# A helical minibinder against bacteriophage lambda head decoration protein D

The target was a Sphingopyxis sequence annotated as bacteriophage lambda head decoration protein D, possibly a single domain of it.

Target: MAYNPNSVVNYTFSFEDFVFTYALAAGTTAADVGKAVELDTSAAGKVKLATDDAAVFGRLETFEDRGNGLLVGAVSRKFRTKLPVKDGLAGNEVPGLGDTVVGAGAGEVKALEDGTSKTPDQNVNTVIEVGTDFVIVEKF

Starting binder: SRMIRAFAEHMRSSFEIKARYIEMMGAPEEFRRRNRELLREAREFVEAGSEDEERLMDLARRVMAYHPELMAEVRRLRKAAQ

In silico complex, binder last:
Amino acid sequence: MAYNPNSVVNYTFSFEDFVFTYALAAGTTAADVGKAVELDTSAAGKVKLATDDAAVFGRLETFEDRGNGLLVGAVSRKFRTKLPVKDGLAGNEVPGLGDTVVGAGAGEVKALEDGTSKTPDQNVNTVIEVGTDFVIVEKF
Amino acid sequence: SRMIRAFAEHMRSSFEIKARYIEMMGAPEEFRRRNRELLREAREFVEAGSEDEERLMDLARRVMAYHPELMAEVRRLRKAAQ
């Protein structure tokens, strides 16, 4: 597989420039670091692992259990974001270049199907690289 | 600031990547021309070390119009080749 480091070099954008701390929904664990999250509408400043068809808000970068039911984590909202793709997707859900991605459950992603209504947030997340079990998406 | 420079560098890098897709996929001349113009402007901004926020936001608005059009065309060309 030909790999062009320049096509993914923007991973090096500083985490402190695009990364903020969020409360995490119950059930989130350290094993979920690296997964896609969506906004949790139960509270401001809270996220949960992206559910099926959910708009992707960002990627979970850290996990901390502060005790007494308080879970927190850093969430990155970089211009380029590496996200895990759900295994076993139907052919029309397998992400390719130019697709928009959405949640596929448990913080993994899939391609948004043709003919599905898109929100502005979904229209800005565009696949610019397809890896083995991940995609790189870009937004403006 | 750091945010201005990071965003400008992101735009410059994005148009370099997009130039490769344009060439690989055989995208129409309109996309080639628009990409060259945006890449040139972003390079000049970065190389000058500019922190002119107003100019950066004007460039960003044009990018936000362009990006979805190009990526839709890349997607269309990908699917046509299947």

Every structure and binding effect described here was computed, not measured.

The 82-residue binder met the target with its first and third helices. On helix 1, H10 lay against the target's F79, R80, E138 and F140, while S14 and K18 made polar contacts with target E138 and Y21 covered target L97 and I128. On helix 3, H67 and M71 rested near target T126, and R75 and R78 paired with target D99.

Each candidate carried one or two swaps in the binder and was compared with the baseline, the best design up to that point.

## 1. R20→I and K79→E

The candidate with R20→I and K79→E was expected to bind far more weakly than the baseline. R20 on helix 1 had only grazed target N6, and K79 on helix 3 target D114. A glutamate might repel that aspartate, but no reliable pose emerged, and neither swap could be blamed individually.

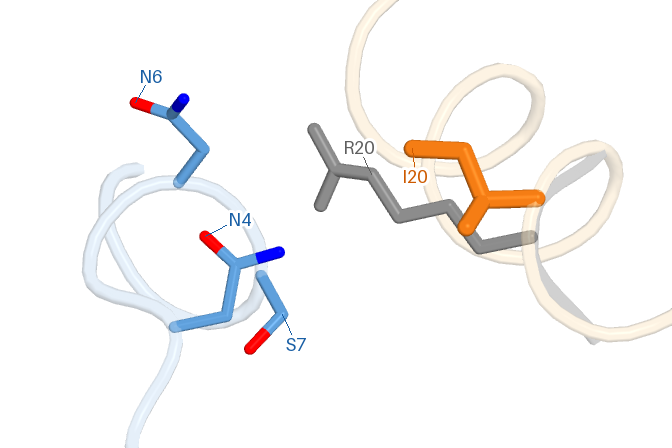
R20→I laid onto the earlier pose near target N4, N6 and S7, with the old side chain gray, the new one orange and target residues blue. Throughout, dashed lines are the polar contacts of just the one model drawn; only those that persist from model to model count as bonds in the text.

## 2. K18→S

With K18→S, the binder was predicted to hold the target far more loosely, and its pose became uncertain. The helix 1 lysine had formed a salt bridge with target E138. Serine is short and uncharged, so it presumably could not replace that link.

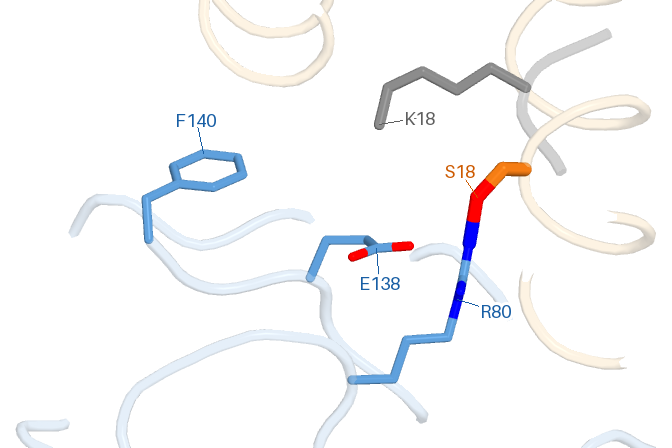
K18→S with target R80, E138 and F140.

## 3. H67→R

In the H67→R candidate, computed recognition of the target was far poorer. The helix 3 histidine had hydrogen-bonded to target T126 while lying against E138 and F140. Arginine gave no dependable pose, suggesting that the site suited a compact polar ring better than a long charged chain.

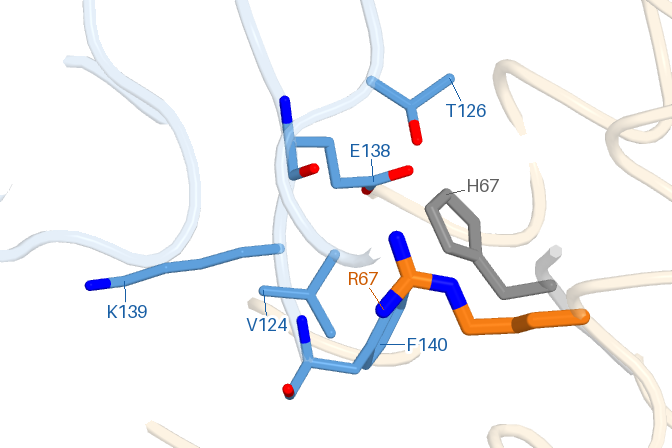
H67→R laid onto the earlier pose among target V124, T126, E138 and F140.

## 4. R2→Y

Grafting R2→Y onto the baseline greatly loosened its predicted grip. R2, at the start of helix 1, had made no lasting target contact, and the candidate could not be placed with confidence. The contacts did not explain the loss.

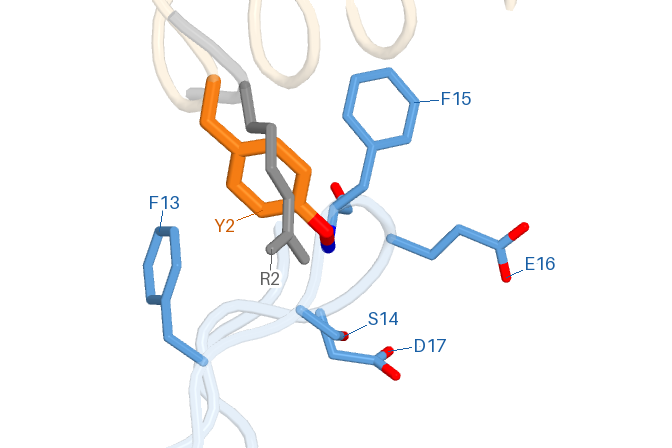
R2→Y near target F13 through D17.

## 5. S14→E

The S14→E candidate was expected to show far weaker binding, and it lacked a trustworthy pose. The helix 1 serine had hydrogen-bonded to target E138. Glutamate probably crowded that spot and set one negative charge against another.

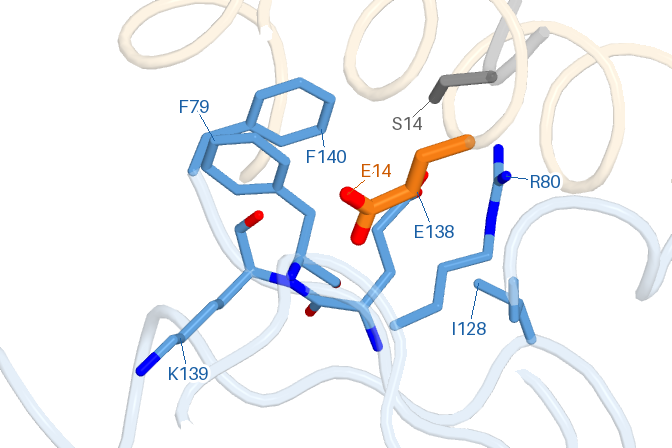
S14→E laid onto the earlier pose beside target R80, E138 and F140.

## 6. A6→Y

With A6→Y, modelled binding was much looser. This helix 1 alanine had no persistent partner on the target. A bulky ring may have disturbed the approach, but without a credible pose the cause remained open.

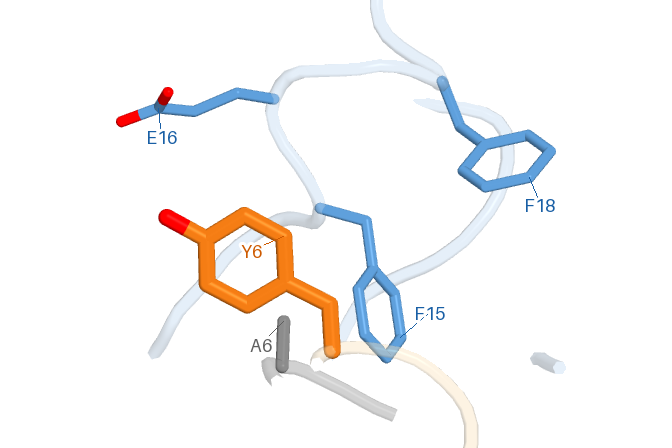
A6→Y near target F15, E16 and F18.

## 7. M25→F

In the M25→F candidate, predicted recognition was better. Methionine had made no stable target contact, whereas phenylalanine packed against target L97, a loop residue already touched by the binder's Y21 and V74. The ring plausibly extended this hydrophobic patch along helix 1. The candidate became the baseline.

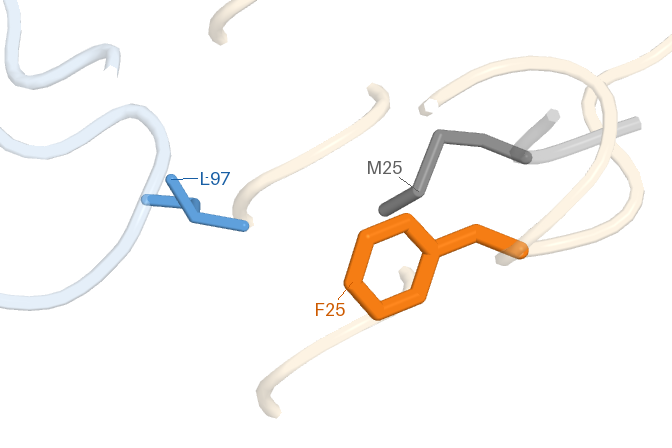
M25→F beside target L97.

## 8. F7→Y

Introducing F7→Y loosened the computed grip. In the current baseline, F7 on helix 1 sat among target F15, F79 and F140, but tyrosine retained only F15. Binder H10 also left target E138, although S13 gained target Y11. In this setting, the added hydroxyl apparently fitted the aromatic cluster less well.

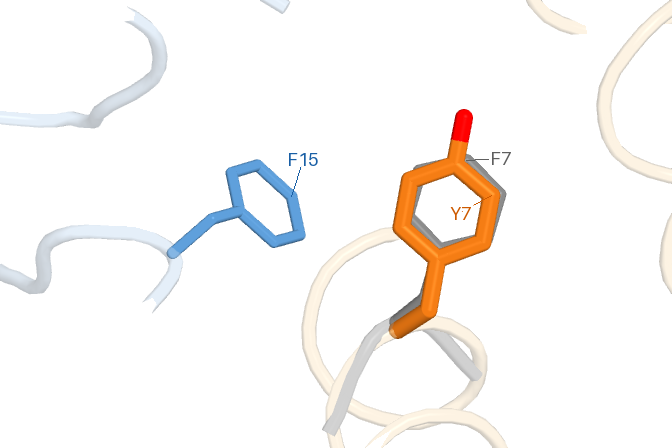
F7→Y beside target F15, with the old binder laid onto the new pose.

## 9. F7→S

The F7→S candidate was expected to bind far more weakly. Serine merely brushed target F15, and the pose shifted. Binder H10 lost target R80, E138 and F140, while S13 picked up Y11. A large ring at position 7 seemed to help seat the neighbouring part of the helix.

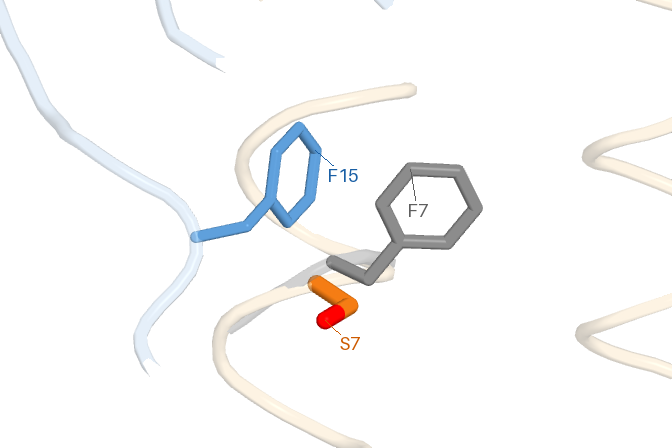
F7→S near target F15, with the old binder laid onto the new pose.

## 10. H67→R

With H67→R, now alongside F25, predicted binding was again far looser. Histidine had hydrogen-bonded to target T126 and E138 and nestled against V124 and F140. Arginine once more yielded no reliable pose, so a nearby acid was evidently not enough to make a positive charge suitable.

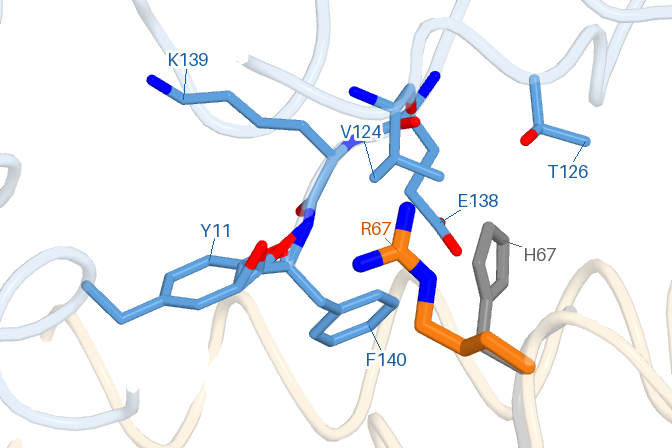
H67→R laid onto the earlier pose among target V124, T126, E138 and F140.

## 11. K18→M and M71→R

In the candidate with K18→M and M71→R, modelled recognition was far poorer, with no convincing pose. The first swap removed the charge that paired with target E138. The second put a charge where methionine had lain across target G98, T126 and I128. Either could have been responsible.

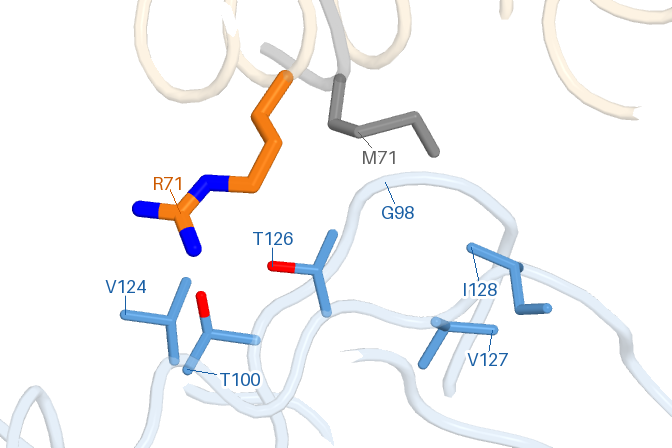
M71→R laid onto the earlier pose near target G98, T126 and I128.

## 12. K18→H and M71→S

Grafting K18→H and M71→S onto the baseline sharply loosened its predicted grip. H18 offered target E138 a hydrogen bond in place of the salt bridge. S71 touched and hydrogen-bonded to target T126 but abandoned G98 and I128. Elsewhere, binder F7 lost target F15, M64 lost F140, and H67 lost its bond to T126. The new hydrogen bonds apparently could not repay these losses, though each swap's share was unknown.

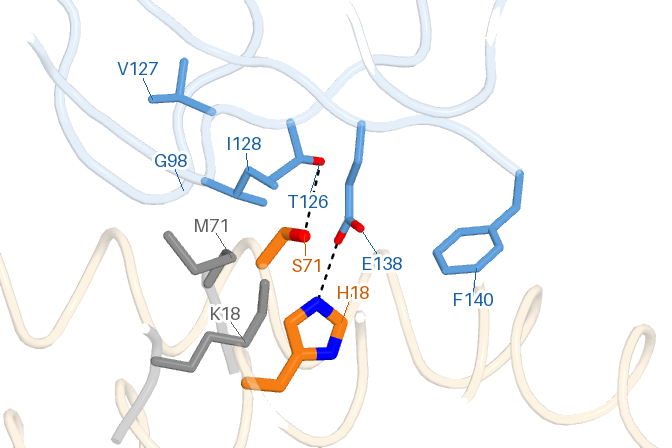
M71→S and K18→H with target G98, T126, I128 and E138.

## 13. R36→E

The R36→E candidate was expected to show stronger binding. Neither residue at this helix 2 position kept a contact with the target, so the contacts gave no explanation. The charge reversal may have acted through the binder's own fold or overall charge. It was carried into the new baseline.

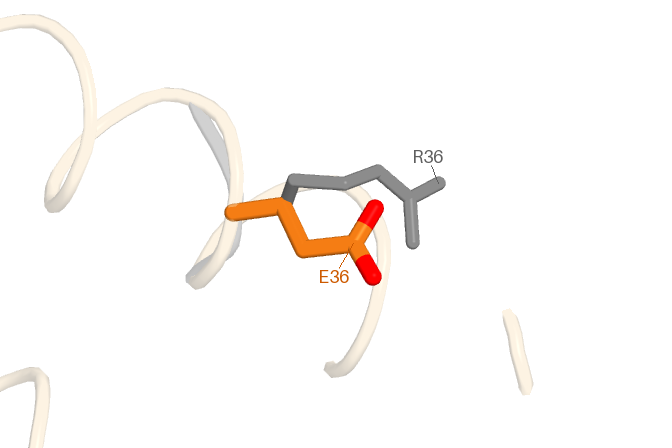
R36→E with the old binder laid onto the new pose and no target residue close enough to draw.

## 14. K18→S

With K18→S on this updated baseline, computed binding was far looser. This time a pose was available, and serine held no target contact in it. The salt bridge to target E138 was gone, and binder H67 switched its hydrogen bond from target T126 to E138. Lysine's reach and charge both appeared to matter.

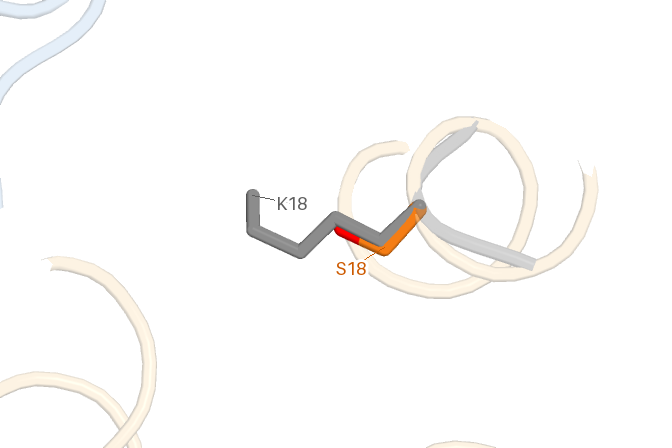
K18→S with the old binder laid onto the new pose and no target residue close enough to draw.

## 15. R20→K

In the R20→K candidate, predicted recognition was far poorer. Arginine had no steady partner in this baseline, while lysine touched target V8. Binder Y21 also reached V8 and S13 bonded to target Y11, but F7 lost target F140. That loss may have outweighed the gains, although it hardly explained so large an effect from so conservative a swap.

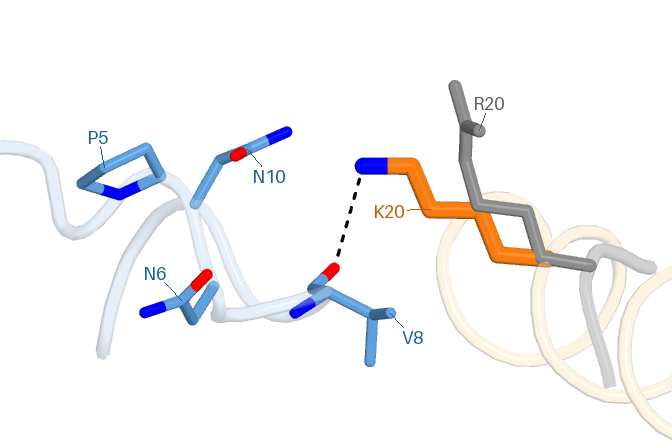
R20→K near target P5, N6, V8 and N10.

## 16. F7→Y and M64→K

Grafting F7→Y and M64→K onto the baseline improved its predicted grip, and the pose shifted. F7 had touched only target F140 in this baseline, whereas Y7 reached V8, F79 and F140. On helix 3, K64 lay against F140 as methionine had, presumably using its hydrocarbon stem. Binder M3, M11 and I17 gained target E16, F140 and I128, respectively.

Tyrosine alone had fared worse on an earlier baseline, so its value seemed to depend on context. M64→K was never tried alone, and the credit belonged to the pair. Both swaps were kept.

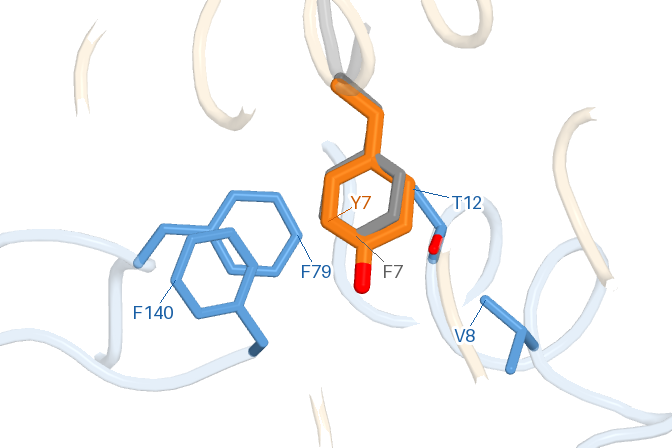
F7→Y among target V8, T12, F79 and F140, with the old binder laid onto the new pose.

## The resulting design

The best design overall carried F7→Y, M25→F, R36→E and M64→K. It was predicted to bind far better than the starting design, with a confidently modelled interface.

Final binder: SRMIRAYAEHMRSSFEIKARYIEMFGAPEEFRRRNEELLREAREFVEAGSEDEERLMDLARRVKAYHPELMAEVRRLRKAAQ

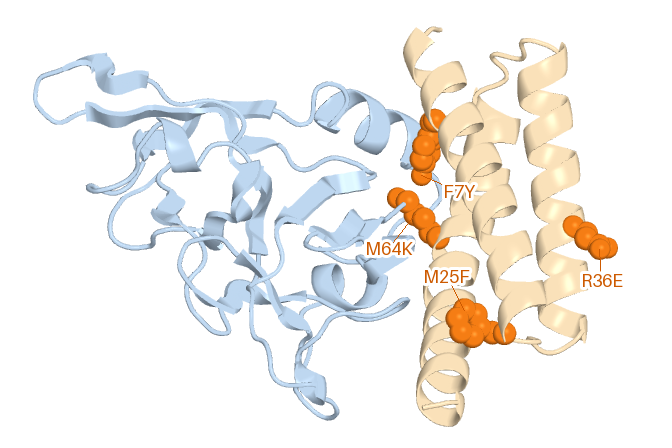
The final complex, with the target pale blue, the binder pale orange and the changed side chains shown as orange spheres.

## What the target asked of a binder

The predictions favored a polar centre around target E138 and T126, served by a small hydrogen-bonding S14, a long positive K18 and a compact H67. Around it they favored hydrophobic cover: an aromatic ring at binder position 7 and H10 against target F79 and F140, M71 over G98 and I128, and Y21 and F25 against L97. The binder's R75 and R78 kept their salt bridges to target D99, though neither was varied.

The predictions disfavored an acid at binder position 14, loss of the lysine at 18, arginine at 67 and a small residue at 7. Replacing M71 fared poorly too, but was only tried together with swaps at 18. Tyrosine at 7 was favored only in the design that also carried E36 and K64. Even positions with little or no contact, such as 2, 6 and 20, were not safe to treat as free.